# Nanobody substitutions against a HEAT repeat protein

The target was the HEAT repeat domain-containing protein from Chromobacterium vaccinii.

Target sequence: MQFLPEENYSKEEAKVISKSDDKLLICKMLTSLSNIDDFEWTQSFLLTHIGDEDLDINRCAIYGLAGVARNFGKIDKMKFQQAVLDIPAKHAEELEGVIQDALDDFAIYTQHGRLG

Starting nanobody, numbered sequentially along the chain: QVQLQESGGGLVQAGGSLRLSCAASGREDDIDVMGWFRQAPGKEREFVAAIFFRGGATKYVDSVKGRFTISRDNSKNTVYLEMNSLKPEDTAVYYCGAALSFMILYYHPSRMDYWGQGTQVTVSS

Predicted starting complex, target first:
Amino acid sequence: MQFLPEENYSKEEAKVISKSDDKLLICKMLTSLSNIDDFEWTQSFLLTHIGDEDLDINRCAIYGLAGVARNFGKIDKMKFQQAVLDIPAKHAEELEGVIQDALDDFAIYTQHGRLG
Amino acid sequence: QVQLQESGGGLVQAGGSLRLSCAASGREDDIDVMGWFRQAPGKEREFVAAIFFRGGATKYVDSVKGRFTISRDNSKNTVYLEMNSLKPEDTAVYYCGAALSFMILYYHPSRMDYWGQGTQVTVSS
């Protein structure tokens, strides 16, 4: 029997929300985006938000990518590493733990071992 | 378990060039990032450049961009720092550092797991 999770946001809703001024709503959308049944689109959308000027948006995009690894059983670890290296230095110290937690999640949920 | 051996330091006149080498041995296949740091007299050890072994990304401190280039040889055991247009303020002991795990704070000395012994670079005016 197939379990069908409730869809929280469509691709079109995600695009509209991402341009809003409502940071809490943006974060709610990013952290639940892995419910969309489209790995390539969802991963790509989340990756574009990792380098946002807003620290909370950085964090929520990273949480969303951990959800992608969990829900799809795969993630492009190289693209993730490249994206987080471009995070502004003013945010990097605060995000180190979140990034390491995401890398650990990737190792657990993709069965390809740890990144390092 | 990782040994890092720097070489290539020396005395050079301002505007000159030097090439530093750092050879890794022991657990070199486990290294994820290598970097160059430097320490001038009376100053803290500061970041200069890093290269990430997965993907080949390179990072530099702003003061050396366009003058220094970090690279890695085909054997993947040696990292180089090509230093061009050297200035007296580049005078320092240059250290090679290595870390076994990916991290985004590559510019903090505390994030390196292993260090070489250092090589002196002196730039005279």

Every structure and binding outcome here came from computation, not experiment.

## 1. R54L+F102T+L105H+H108N

The binder bearing R54L+F102T+L105H+H108N was predicted to stick to the target far worse than the reference, initially the starting nanobody. In the binder's CDR3, F102 had rested against target Q81, V84 and L85, L105 against A92, E93 and E96, and H108 had hydrogen-bonded to E93. R54, in CDR2, had only grazed target M78 and Q81. The mutant could not be placed reliably, and no single substitution could be blamed.

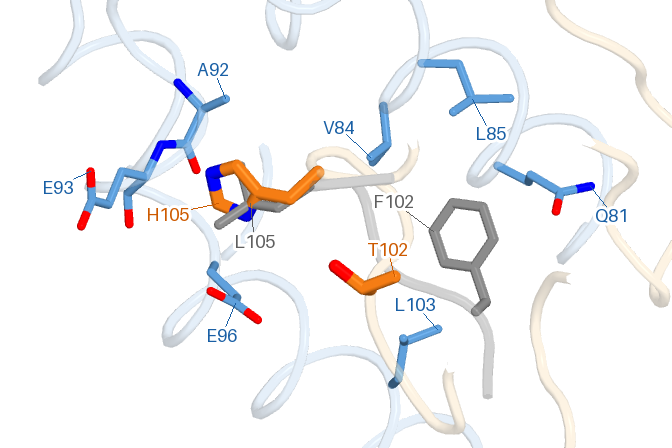
L105H and F102T with target Q81, V84, L85, A92, E93 and E96, with old side chains gray, new ones orange and target residues blue. These views use one predicted model apiece and draw its polar contacts as dashes; the discussion ignores those that don't recur across predictions.

## 2. F102A

With F102A, the binder's predicted grip was far worse, and its position on the target became uncertain. Alanine removed the ring that had covered target Q81, V84 and L85, suggesting that this largely nonpolar patch needed a bulky hydrophobic partner.

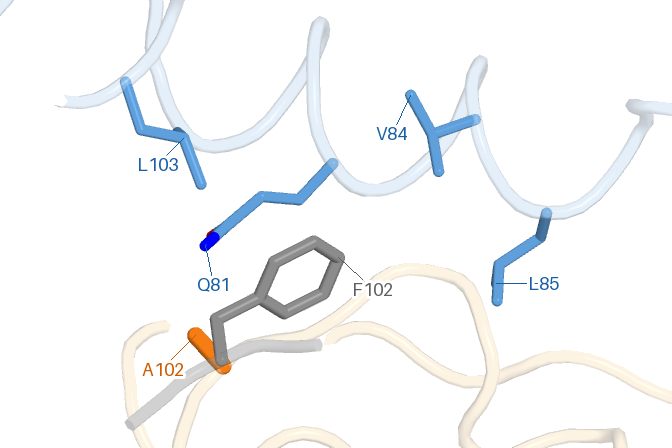
F102A with target Q81, V84, L85 and L103.

## 3. F52P+L105W

Per the model, binding after F52P+L105W moved far downward from the reference, with no dependable placement. Binder F52, in CDR2, had touched target L85. Proline could have distorted that loop, or tryptophan could have crowded the site L105 occupied beside target A92, E93 and E96.

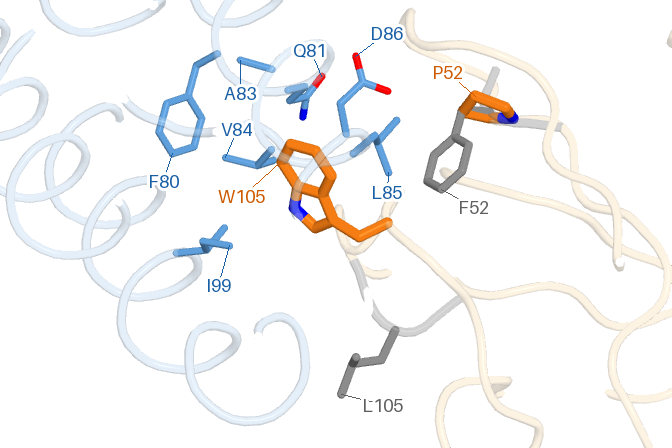
L105W and F52P, overlaid on the earlier pose, with target Q81, V84, L85 and I99.

## 4. F102H+I104K+Y107W+R111N

The binder bearing F102H+I104K+Y107W+R111N was predicted to stick far worse than the reference, and its pose was unresolved. Besides losing F102, it put a charge where I104 had nestled against target V84, A92 and I99, a probable penalty. It also removed R111, which had formed a salt bridge with target E96, and enlarged Y107, which had brushed A89 and A92.

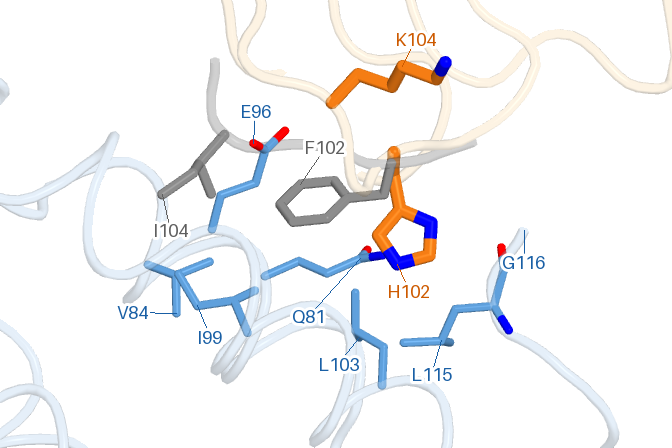
F102H and I104K, overlaid on the earlier pose, with target Q81, V84, E96 and I99.

## 5. A57T+I104V

With A57T+I104V, the binder gripped better in the prediction, and this mutant became the reference. In CDR2, T57 settled against target L85, which alanine had hardly reached. V104 kept isoleucine's contacts with target V84 and I99, and met L85 and E96 in place of A92. Either the added reach at 57 or the smaller branched side chain at 104 could have improved the fit.

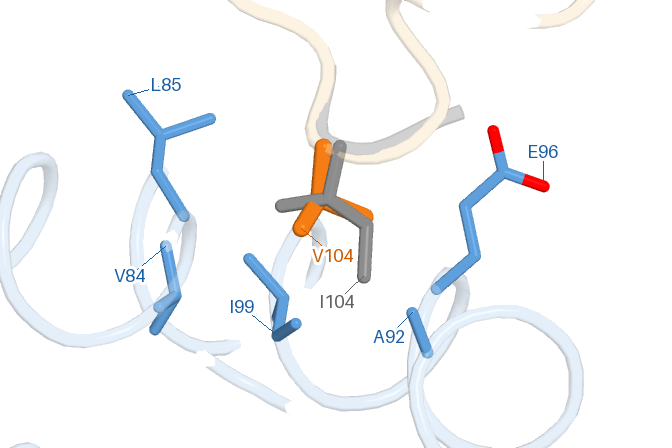
I104V with target V84, L85, A92, E96 and I99.

## 6. K59W+L105H

Modelled binding after K59W+L105H moved far downward, leaving no trustworthy pose. Binder K59, in CDR2, had lain against target L85, hydrogen-bonded to its backbone and formed a salt bridge with D86. Tryptophan could not supply that charge, but the more polar histidine at 105 may also have contributed.

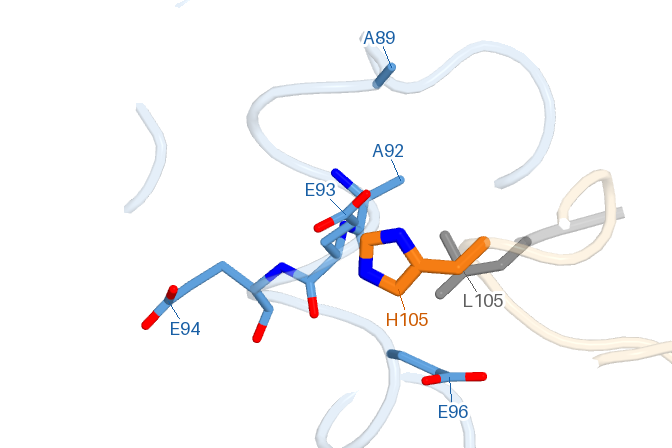
L105H, overlaid on the earlier pose, with target A89, A92, E93 and E96.

## 7. Y107M

The binder bearing Y107M was predicted to stick far worse than the reference and could not be positioned with confidence. Binder Y107 had leaned on target A89. That modest contact hardly explained so large a loss, so the ring may also have supported the shape of CDR3.

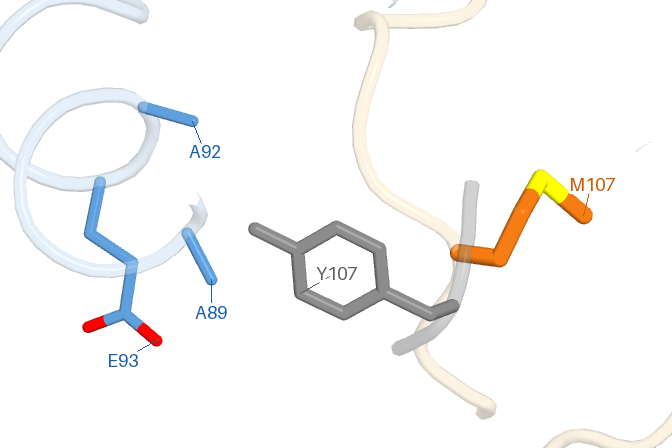
Y107M, overlaid on the earlier pose, with target A89, A92 and E93.

## 8. R54T+K59W+V104Y+Y107L

With R54T+K59W+V104Y+Y107L, the computed grip was far worse, and no clear binding arrangement emerged. The mutant replaced R54, by then touching target M78, along with K59 and the Y107 ring. Tyrosine may also have overfilled V104's space among target V84, L85, E96 and I99.

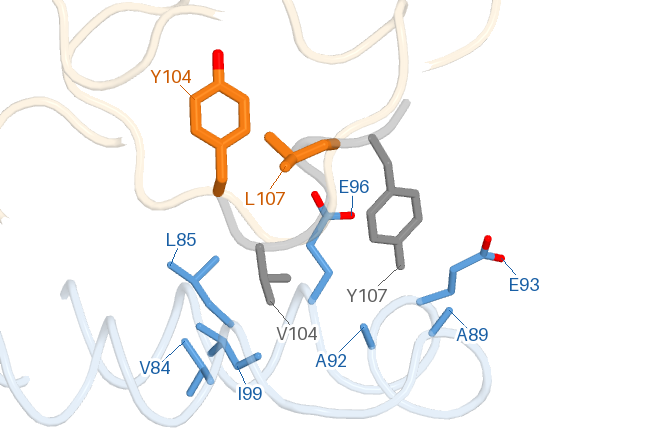
V104Y and Y107L, overlaid on the earlier pose, with target V84, L85, A89, E96 and I99.

## 9. F52A

Per the model, binding after F52A moved far downward, and the placement became unreliable. Alanine lacked the reach of the binder's F52 ring, which probably helped bury target L85 from water.

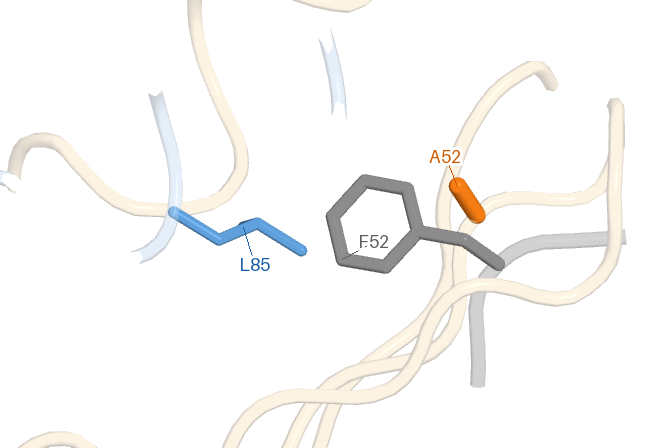
F52A with target L85.

## 10. G55L

The binder bearing G55L was predicted to stick better than the reference and replaced it. Glycine, in CDR2, had only skimmed target M78 and Q82, whereas leucine lay against M78 and Q81. Nearby, binder R54 lost its M78 contact, and T57 shifted from target L85 to Q82, forming a hydrogen bond. The gain plausibly came from covering the hydrophobic methionine.

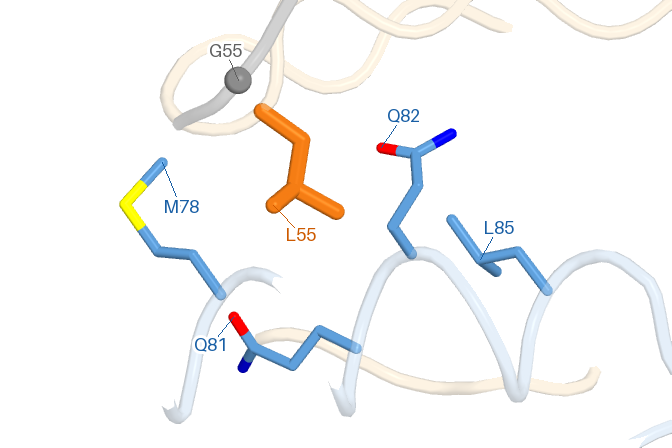
G55L with target M78, Q81, Q82 and L85.

## 11. D29F

With D29F, the predicted grip was about the same, so the reference stayed. Neither side chain at this CDR1 position kept steady contact with the target. Binder H108 came to rest against target E93, without evident benefit.

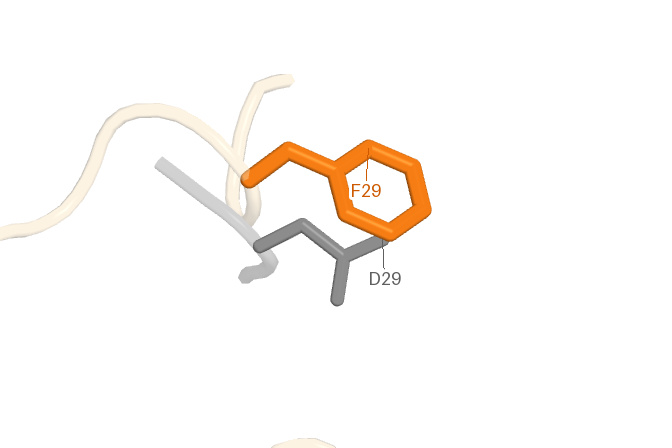
D29F, with no target residue close enough to draw.

## 12. D29F+D32E+F53L+M103S

Computed binding after D29F+D32E+F53L+M103S moved upward, making this mutant the reference. Binder positions 29, 32 and 53 had no lasting target contact before or after. In CDR3, M103 had scarcely touched target L85, whereas S103 hydrogen-bonded to E96.

Elsewhere, binder R54 gained a hydrogen bond to target Q81, the F102 backbone gained one to Q100, and T57 returned from Q82 to L85. The serine offered the most direct explanation, but its contribution was not isolated.

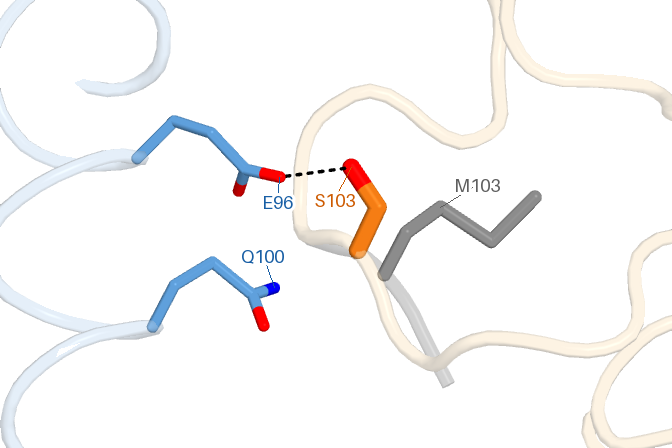
M103S with target E96 and Q100.

## 13. S103T

The binder bearing S103T was predicted to stick about as well as the reference, which was retained. Threonine preserved the hydrogen bond to target E96, suggesting that either small hydroxyl side chain suited this carboxylate.

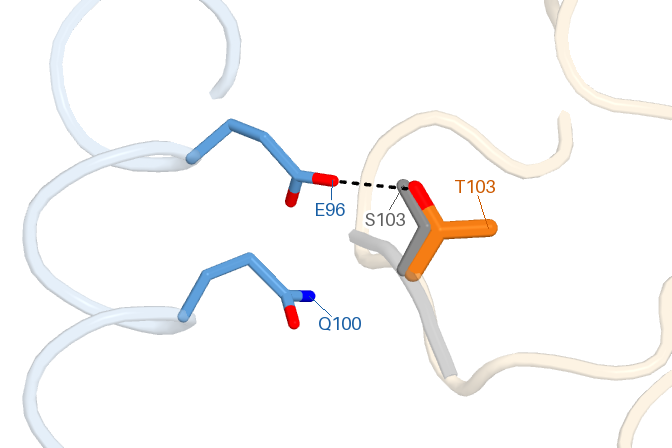
S103T with target E96 and Q100.

## 14. L55S+L105I

With L55S+L105I, the binder gripped worse in the model. I105 kept leucine's contacts with target A92, E93 and E96. S55, however, touched Q82 instead of M78 and Q81, and binder R54 lost its hydrogen bond to Q81. This pointed toward position 55, although a cost from isoleucine could not be excluded.

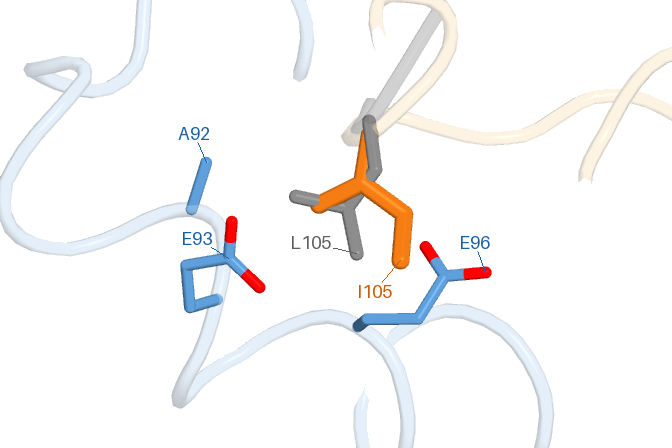
L105I with target A92, E93 and E96.

## 15. Y106N

Predicted binding after Y106N moved far downward. Binder Y106, in CDR3, had pressed against target L85, while asparagine made no steady contact. The backbone hydrogen bonds from binder F102 to target Q100 and from V104 to E96 also vanished, so the ring probably helped seat the whole loop. Losing an unfavorable approach between binder R54 and target K77, both positive, did not compensate.

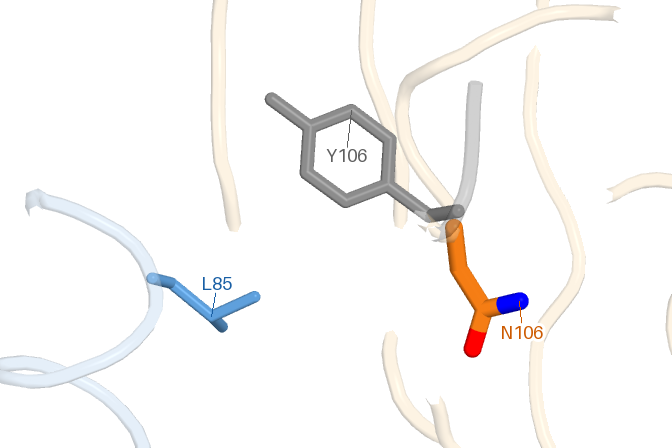
Y106N with target L85.

## 16. F52V+R54F+F102T+L105I

The binder bearing F52V+R54F+F102T+L105I was predicted to stick far worse than the reference, with no credible pose. It gave up R54's hydrogen-bonding side chain, and shrank both F52 over target L85 and F102, which by then also reached target L103. The result agreed with the single alanine mutants at 52 and 102, without singling out a cause.

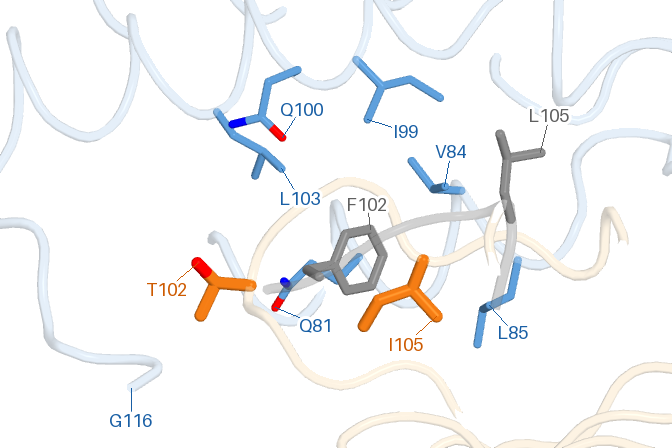
F102T and L105I with target Q81, V84, L85, I99, Q100 and L103.

## 17. R54G+L55I+L105F+Y106T

With R54G+L55I+L105F+Y106T, the modelled grip was far worse. I55 and F105 kept their predecessors' contacts, but G54 lost the bond to target Q81 and only brushed M78, and T106 no longer held L85. Binder K59's salt bridge to D86 disappeared, as did both backbone bonds lost with Y106N. That resemblance implicated the missing tyrosine, though not conclusively.

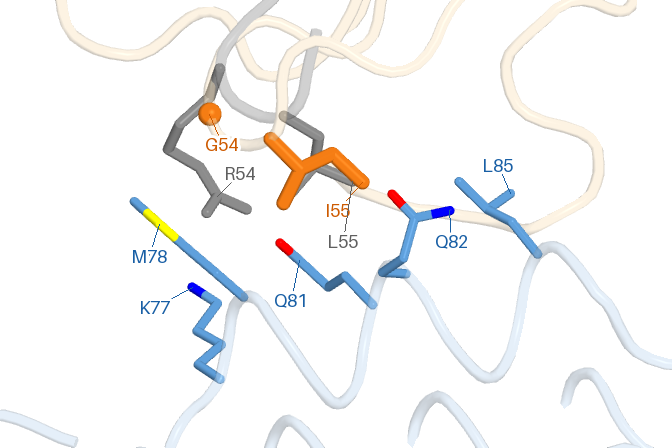
L55I and R54G with target K77, M78, Q81, Q82 and L85.

## 18. R54E

Per the model, binding after R54E moved neither up nor down to any clear degree, and the reference stayed. Glutamate ended the like-charge approach to target K77 and touched M78, but gave up the hydrogen bond to Q81. These effects may have cancelled, or each may have mattered little.

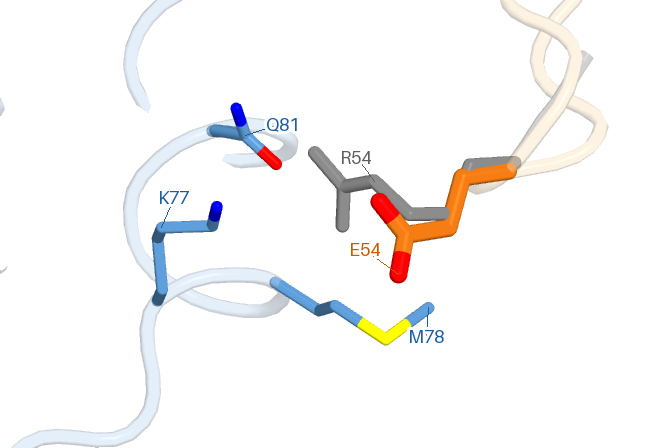
R54E with target K77, M78 and Q81.

## What the predictions favored

The best design was mutant 12, carrying D29F+D32E+F53L+G55L+A57T+M103S+I104V. It was predicted to bind far better than the starting nanobody, with a confidently modelled interface.

Final sequence: QVQLQESGGGLVQAGGSLRLSCAASGREFDIEVMGWFRQAPGKEREFVAAIFLRLGTTKYVDSVKGRFTISRDNSKNTVYLEMNSLKPEDTAVYYCGAALSFSVLYYHPSRMDYWGQGTQVTVSS

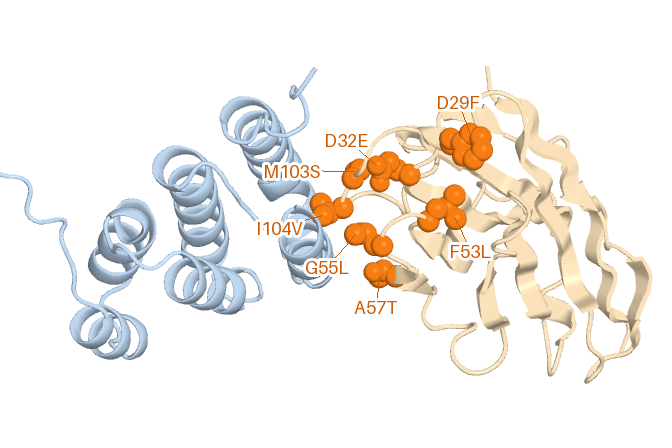
The final complex, with the target pale blue, the binder pale orange and side chains differing from the start as orange spheres.

The predictions favored enclosing target L85, on a helical face, with binder F52, T57, K59, F102 and Y106. Single substitutions supported keeping aromatic rings at 52, 102 and 106, and also at 107 despite its limited contact. Leucine at 55, against target M78 and Q81, was preferred to glycine.

Evidence from combined substitutions favored a compact hydrophobic residue at binder 104 against target V84 and I99, leucine at 105 beside A92, and lysine at 59 opposite D86. Serine or threonine at 103 served equally beside target E96, and position 54 accepted either charge.

The changes to avoid, according to the model, were chiefly replacing those aromatic rings with smaller or nonaromatic side chains and, less certainly, putting charge or bulk at 104 or removing the lysine at 59.